What does a minibinder need to grip the YoaP-like protein from Bacteroides fragilis?

The residue to look at first on this target, the YoaP-like domain-containing protein from Bacteroides fragilis, is an asparagine in a loop, with a phenylalanine before it and a second asparagine after it. Its side chain is polar, yet much of the surface around it is greasy, so a binder has to satisfy both. Nothing here was ever made or tested in a lab: the structures and the binding effects alike are computed predictions.

Target sequence: MPRFTERAKMLHIDNPELTIYYDAQCPFITQNIEQLKQYCDINEIPLSLTEVTTLAQAKDLPGVFNNYGVFYQGKFETVNLLDVEHLKRLLSKQ
Starting binder, 64 residues: SKEAIYQKYKKEVEGMDFLPDEWKKLTINNILFHKNRMSEKALFISAKYILRFIRKYGPAFVEN

Co-folded model of the target and the binder:
Amino acid sequence: MPRFTERAKMLHIDNPELTIYYDAQCPFITQNIEQLKQYCDINEIPLSLTEVTTLAQAKDLPGVFNNYGVFYQGKFETVNLLDVEHLKRLLSKQ
Amino acid sequence: SKEAIYQKYKKEVEGMDFLPDEWKKLTINNILFHKNRMSEKALFISAKYILRFIRKYGPAFVEN
Repeated sequence: MPRFTERAKMLHIDNPELTIYYDAQCPFITQNIEQLKQYCDINEIPLSLTEVTTLAQAKDLPGVFNNYGVFYQGKFETVNLLDVEHLKRLLSKQ
Repeated sequence: SKEAIYQKYKKEVEGMDFLPDEWKKLTINNILFHKNRMSEKALFISAKYILRFIRKYGPAFVEN
């Protein structure tokens, strides 16, 4: 029976900023990331982005969330593409 | 139809014996979210890349 590694079960990081791990092969993820970069830059929201491109990077991921994963205040939030409405709700949780 | 695409990928995920059940559930829900928010063509493409990610990097997350 297959089991997650302990690293894959963590779903916690030390960075408190809005953080997104993503694989840029999907064009809709790339579009989303560019839109979020622009929105966060204009609104002065700290955004940490990490693109996954190698198996070594995948092994170091702080959880399993497929090709797009969102963390905020060190906690995993969602695998769903983040729109501005969701972003606003997420930021209000501080 | 989008439902037919969803059911196709759901079956494909369910048949991936190397995936923990929790990952299968997460992935099926991930694809369902896209179905509810995307056109048929976009859903097909998005789900394809989700499964491509799983097949490429899956060994990094799983132990026997």

That asparagine is the target's N66. In the starting model, the binder's W23, T27 and N30 on helix 2 hydrogen-bonded to it, while I50, F53 and I54 on helix 3 rested against it. At one end of the site, the binder's P20 and its C-terminal tail met the target's first residues, P2 to T5. At the other, Y57 sat over V52 to A58, and I45 and Y49 covered the stretch from Q25 to F28. Each step below changed one or two binder residues in the parent, meaning the best design so far.

Step 1. The mutations were F33L+I50F. In the parent, F33 on helix 2 touched the target's N80, and I50 on helix 3 touched N66. The double mutant was predicted to bind more weakly, so the parent stayed. L33 no longer held a target residue, while F50 reached N66 and N67. W23 and N30 both lost their hydrogen bonds to N66. Perhaps the larger ring at 50 disturbed that polar network, but the pair was not separated.

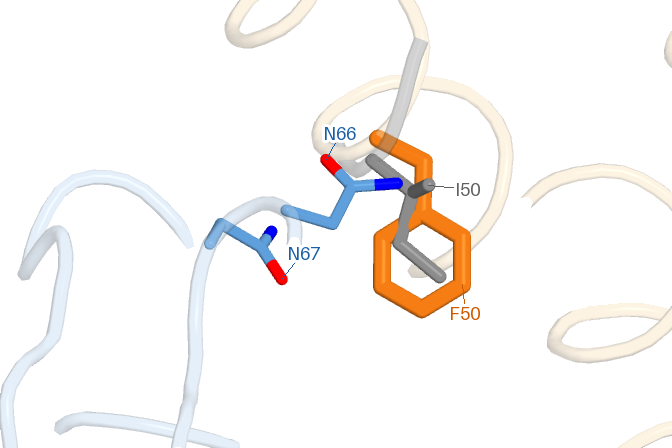
Close-up of I50F beside the target's N66 and N67, with the old side chain in gray, the new one in orange and the target in blue. The close-ups each come from a single predicted structure, whose polar contacts are dashed; the text goes by what most predictions agree on, which may be fewer bonds.

Step 2. Next came Y49V+Y57L, both on helix 3. Y49 lay against the target's Q25, C26 and P27; Y57 covered V52, T54, L55 and A58 and hydrogen-bonded to the backbone of T53. The prediction was again weaker binding, and the parent was kept. V49 still met Q25 and C26, but L57 kept only L55 and A58. Leucine cannot make the side-chain hydrogen bond that tyrosine made to T53, which may be part of the cost.

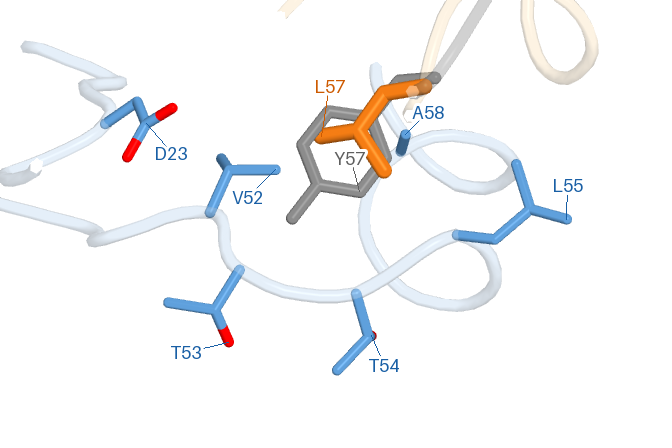
Close-up of Y57L with the target's D23, V52, T53, T54, L55 and A58.

Step 3. K56L was tried alone. K56, on helix 3, only grazed the target's Q25 and L55. Predicted binding was about the same, so the parent did not change. L56 still had just a glancing contact with L55, and the binder's M38 picked up F28. A residue this far out on the edge probably has little say in binding.

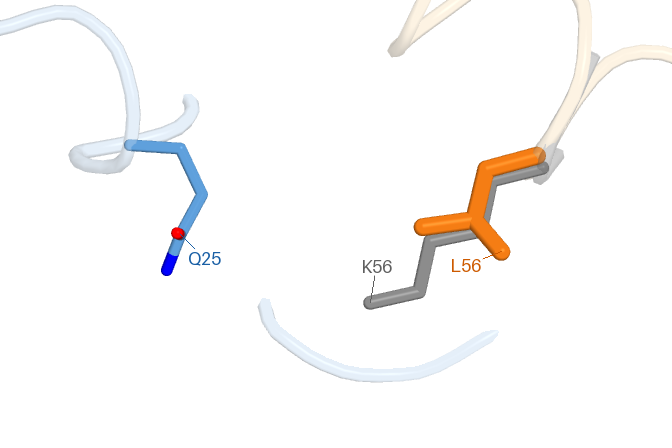
Close-up of K56L near the target's Q25.

Step 4. This step paired H34Y+A42P. H34 on helix 2 rested on the target's L81, and A42, near the start of helix 3, rested on F28. The double mutant was predicted to bind more tightly and became the new parent. Y34 and P42 kept those same partners, and M38 now touched F28 as well. Both new side chains are larger than the old ones and may cover the nonpolar target residues better, though the credit cannot be divided between them.

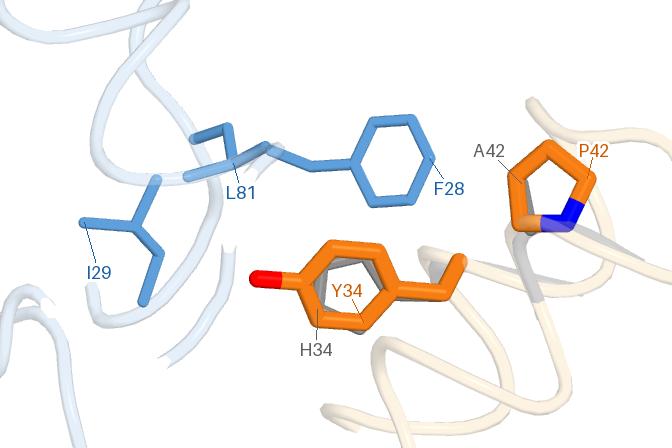
Close-up of H34Y and A42P with the target's F28, I29 and L81.

Step 5. P20V+A60L came next. P20, in the loop before helix 2, touched the target's P2, R3 and F4; A60, late in helix 3, touched A58 and K59. Predicted binding was much weaker, and the parent stayed. The model gave no clear placement for this variant, so there are no new contacts to read. Leucine's extra bulk at 60 is one possible problem, but the loss of proline could equally be to blame.

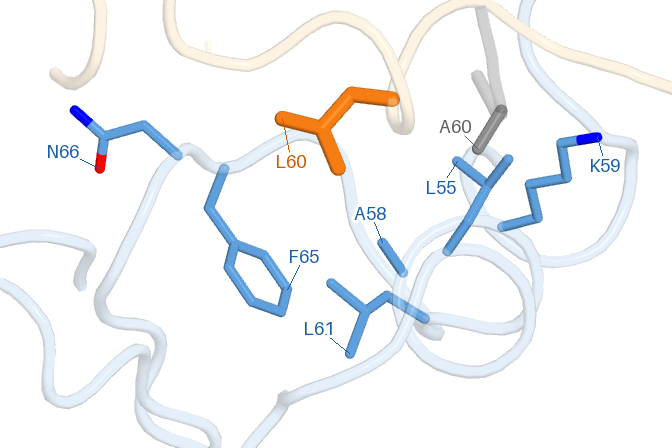
Close-up of A60L with the target's L55, A58, K59, L61, F65 and N66.

Step 6. Two neighbors on helix 2 changed together, L26R+T27F. L26 rested on the target's V79, and T27 hydrogen-bonded to N66. The pair was predicted to bind more weakly and was dropped. R26 found no lasting partner on the target, while F27 lay against F65 and N66 without the hydrogen bond. W23 lost its bond to N66 too. Putting a charge where a greasy side chain had met a valine is a plausible cost, as is the lost polar contact.

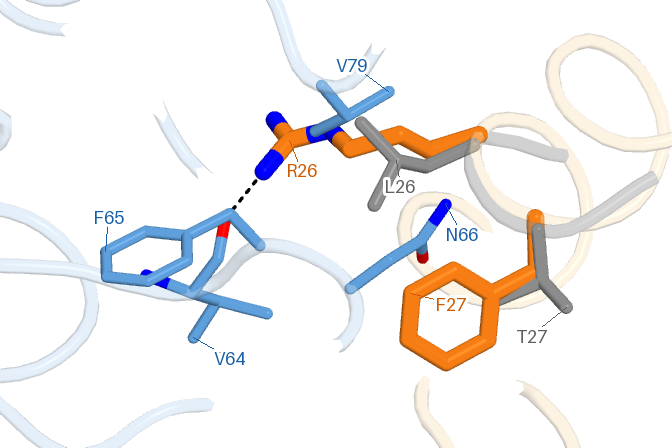
Close-up of L26R and T27F with the target's V64, F65, N66 and V79.

Step 7. F53K+E63M followed. F53 on helix 3 touched the target's D23, N66 and N67. E63, in the C-terminal tail, paired with R3 through both its backbone and its charge. The result was predicted to bind much more weakly, leaving the parent in place. K53 formed a salt bridge with D23 but lost N66; M63 kept the backbone bond and touched T5, without the charge pairing to R3. The new salt bridge evidently did not make up for the rest, though which mutation did more harm is unknown.

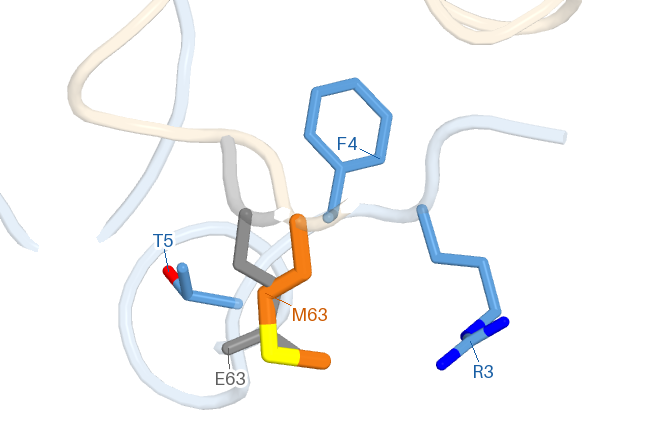
Close-up of E63M with the target's R3, F4 and T5.

Step 8. In F18Y+F53A, F18 was a loop residue that only brushed the target's P2, and F53 had the same partners as before: D23, N66 and N67. Predicted binding came out about level, and the parent was retained. Y18 still only brushed P2, and A53 kept just N67. Y57 lost its hydrogen bond to the backbone of T53, but K56 made one there instead. That exchange may have helped to offset the smaller side chain at 53.

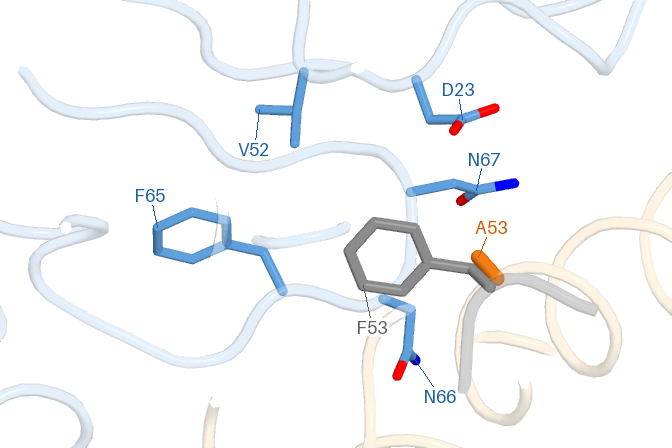
Close-up of F53A with the target's D23, V52, F65, N66 and N67.

Step 9. Y49L+F53L put leucine at two helix 3 positions. Y49 touched the target's Q25, C26 and P27, and F53 touched D23, N66 and N67. This pair was predicted to bind far more weakly, and the parent held. L49 lost P27 and L53 lost N66. Y57 also swapped its bond to the backbone of T53 for one to D23. These shifts look modest beside the size of the drop, so the contacts do not fully explain it.

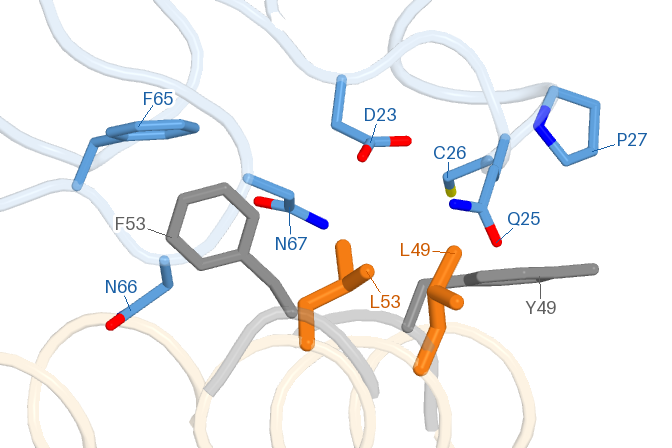
Close-up of Y49L and F53L with the target's D23, Q25, C26, P27, F65, N66 and N67.

Step 10. W23Y was a single mutation on helix 2, where W23 lay against the target's F4 and V64 and hydrogen-bonded to N66. It was predicted to bind more tightly, and the parent was updated to include it. Y23 kept all of those contacts, and N30 gained a hydrogen bond to the backbone of V79. The salt bridge from R37 to D83 was lost. Tyrosine is smaller but still aromatic and still able to hydrogen-bond, which seems to suit this mixed spot.

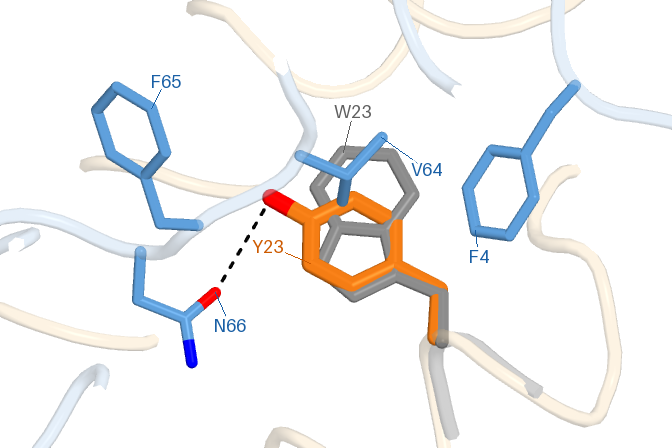
Close-up of W23Y with the target's F4, V64, F65 and N66.

Step 11. Y49H+I50V changed adjacent residues on helix 3. Y49 touched the target's Q25, C26 and P27; I50 touched N66. The prediction was tighter binding, and this pair too was carried forward. H49 kept Q25 and C26, V50 kept N66, and Y23 gained a hydrogen bond to the backbone of F65. E63 gave up its salt bridge with R3 but also moved out of the like-charged neighborhood of E6. Histidine, a smaller polar ring, may suit Q25, but the two mutations were never tested apart.

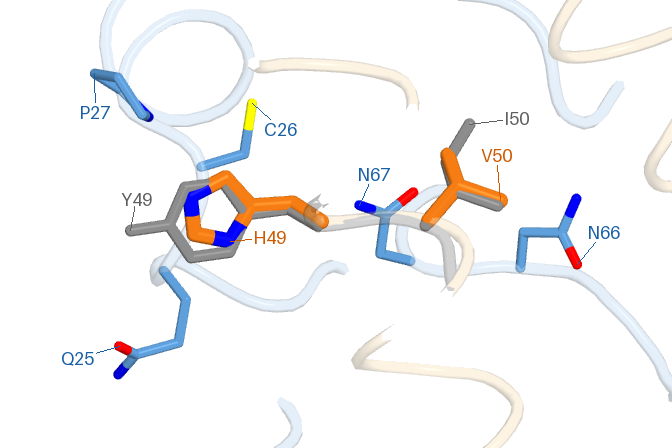
Close-up of Y49H and I50V with the target's Q25, C26, P27, N66 and N67.

Step 12. T27M was tested alone. T27 held the target's N66 through a hydrogen bond. The mutant was predicted to bind more weakly, and the parent stood. M27 still touched N66, but only by resting against it. The likely reason is that methionine is longer and cannot replace the hydrogen bond that threonine gave this polar asparagine.

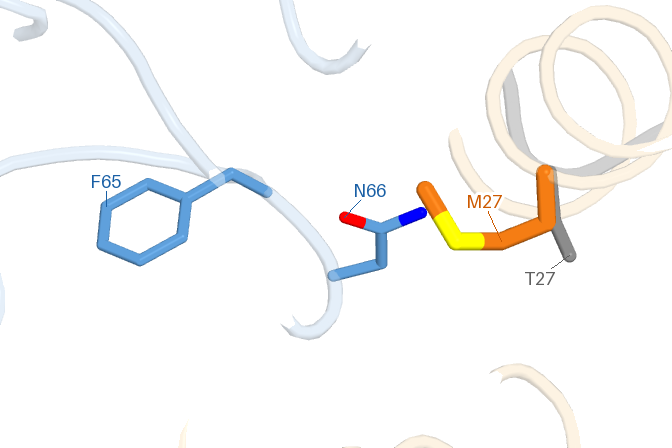
Close-up of T27M with the target's F65 and N66.

Step 13. S46I was made on helix 3, where S46 scarcely reached the target's C26 and F28. Predicted binding hardly moved, so the parent was kept. I46 now rested properly on C26, and T27 added a contact with N66. Meanwhile F33 lost L81 and M38 lost F28. The gains and losses may simply have canceled out.

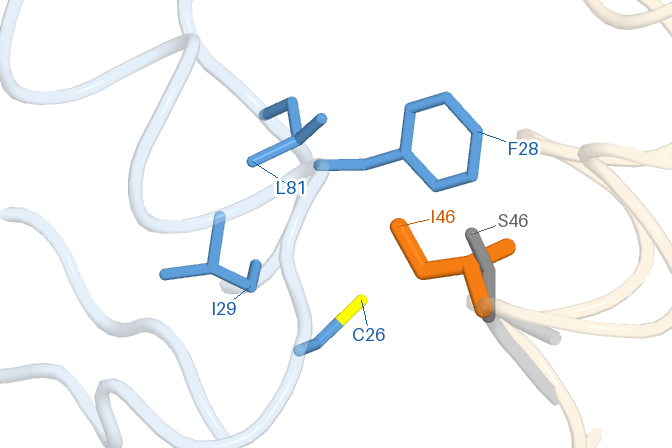
Close-up of S46I with the target's C26, F28, I29 and L81.

Step 14. I31M+F33Y were both on helix 2. I31 had no lasting target contact; F33 lay on the target's N80 and L81. The pair was predicted to bind much more weakly and went no further. M31 remained without a partner. Y33 stayed on N80 and hydrogen-bonded to the backbone of L81, but Y23 lost its bond to the backbone of F65. The added hydroxyl may fit poorly where a plain ring had sat, though M31 cannot be ruled out as a cause.

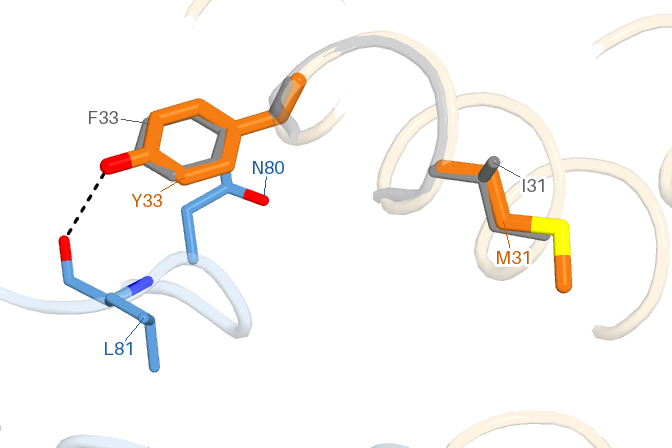
Close-up of I31M and F33Y with the target's N80 and L81.

Step 15. T27M+F33Y combined two mutations already seen. T27 hydrogen-bonded to the target's N66, and F33 rested on N80 and L81. Predicted binding was much weaker, and the parent remained. M27 again only rested on N66, and Y33 again bonded to the backbone of L81. T27M alone had cost less against the same parent, which suggests that F33Y brought a penalty of its own despite its new hydrogen bond.

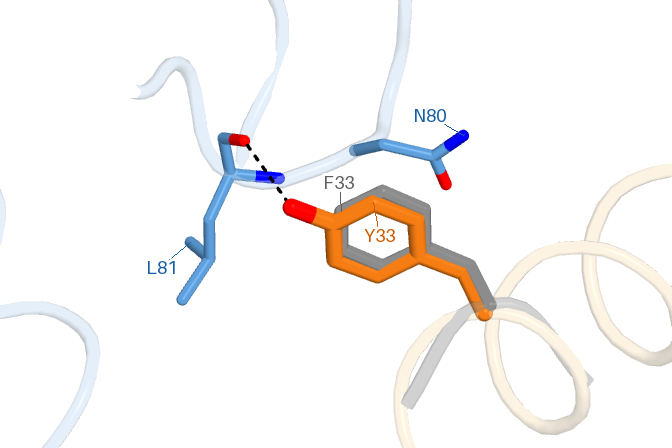
Close-up of F33Y with the target's N80 and L81.

Step 16. Y57W was a single mutation on helix 3. Y57 covered the target's V52, T54, L55 and A58 and hydrogen-bonded to the backbone of T53. The mutant was predicted to bind more weakly, so the parent stayed. W57 rested on T53, T54, L55 and A58 but lost V52 and the hydrogen bond, and F61 lost A8. A larger ring apparently did not make up for the missing polar contact.

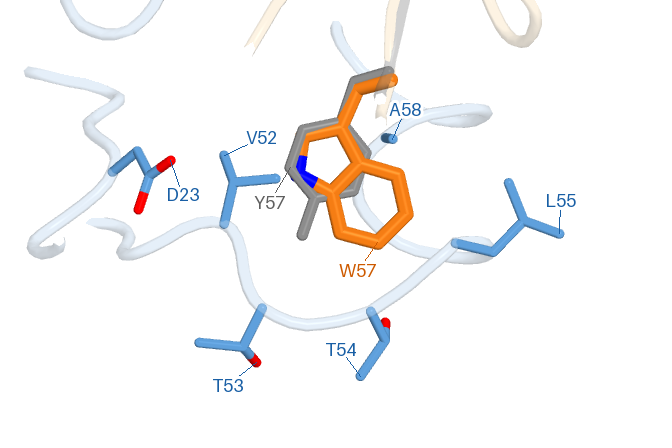
Close-up of Y57W with the target's D23, V52, T53, T54, L55 and A58.

Step 17. V62Y altered the C-terminal tail, where V62 touched the target's P2. It was predicted to bind far more weakly, and the parent was unchanged. Y62 left P2 and lay on F4 instead. Tyrosine is much bulkier than valine, and there may be too little room for it here.

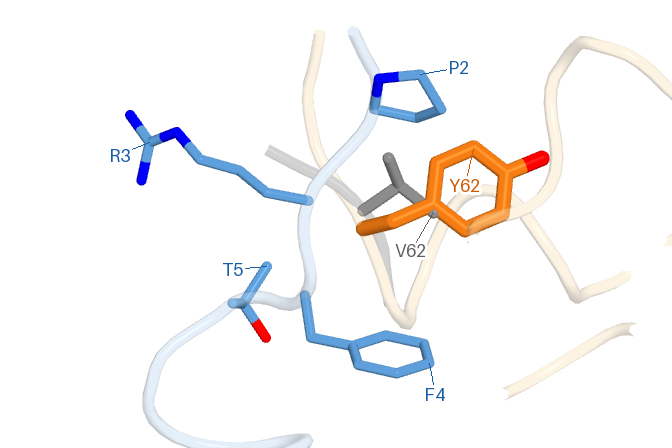
Close-up of V62Y with the target's P2, R3, F4 and T5.

Step 18. K11S+S46I joined a helix 1 residue without lasting target contact to S46, which scarcely reached the target's C26 and F28. Predicted binding was about equal, and the parent was retained. S11 also stayed clear of the target, and I46 rested on C26 as it had before. With K11 away from the interface, a small effect is unsurprising.

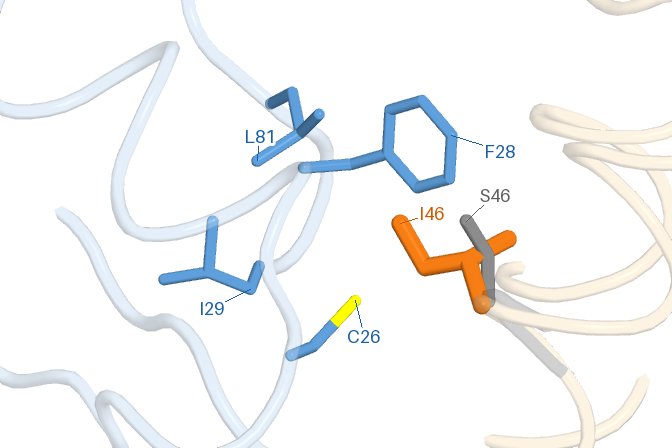
Close-up of S46I, here made together with K11S, with the target's C26, F28, I29 and L81.

Step 19. P20N+E63Y struck both binder segments that meet the start of the target. P20 touched the target's P2, R3 and F4; E63 paired backbone to backbone with R3 and touched T5. The pair was predicted to bind much more weakly, and the parent stood. No clear placement emerged, so new contacts cannot be described. Exchanging nonpolar proline for polar asparagine may have hurt, but E63Y could be just as responsible.

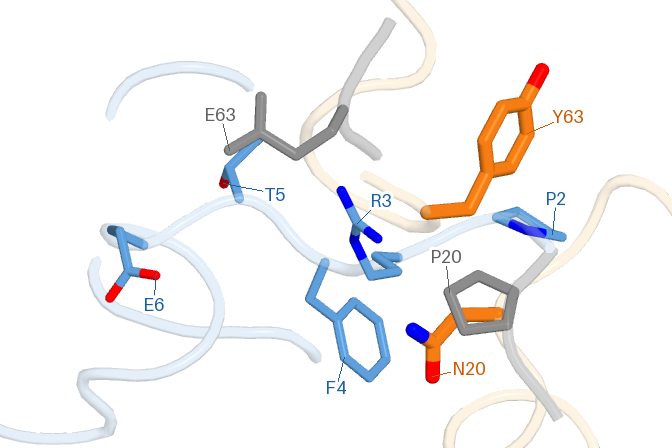
P20N and E63Y laid onto the earlier design's pose, with the target's P2, R3, F4, T5 and E6.

The overall best was therefore the design from step 11, carrying W23Y, H34Y, A42P, Y49H and I50V. It was predicted to bind far more tightly than the start.

Final binder: SKEAIYQKYKKEVEGMDFLPDEYKKLTINNILFYKNRMSEKPLFISAKHVLRFIRKYGPAFVEN

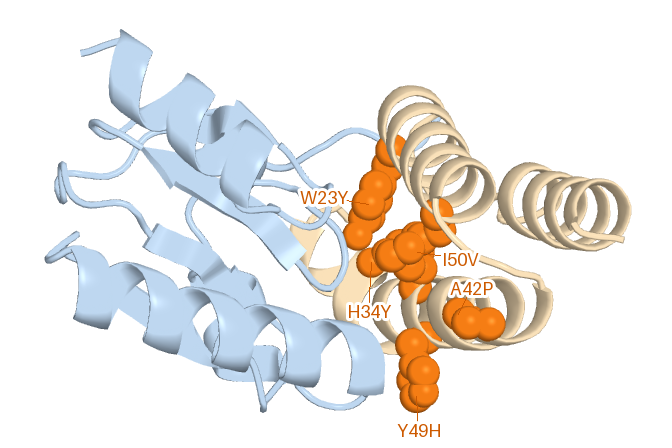
The whole final complex, with the target in pale blue, the binder in pale orange and the side chains that differ from the start as orange spheres.

What this target wants, as far as the predictions go, is a binder that respects N66 and fills the greasy ground around it. They favor a small hydrogen-bonding residue at 27, since methionine alone was worse there, and tyrosine at 23, where it can lie on F4 and V64 and still hydrogen-bond. At 57 they favor tyrosine over tryptophan, probably for its bond to the backbone of T53. At 33 they favor plain phenylalanine against N80 and L81. At 62, beside P2, they favor a small nonpolar residue and warn against a bulky ring.

Other preferences rest on paired mutations and are less certain. Tyrosine at 34, proline at 42, histidine at 49 and valine at 50 all arrived in winning pairs. Changes to P20, L26, A60 and E63 appeared only in losing ones, so those residues are best left alone until tested singly. Position 53 is unclear: alanine was tolerated, while lysine and leucine each sat in a pair that fared far worse. Positions 46 and 56 looked forgiving, and so offer little to gain. Above all, the predictions caution against giving up a hydrogen bond to N66 or T53 just to add greasy bulk.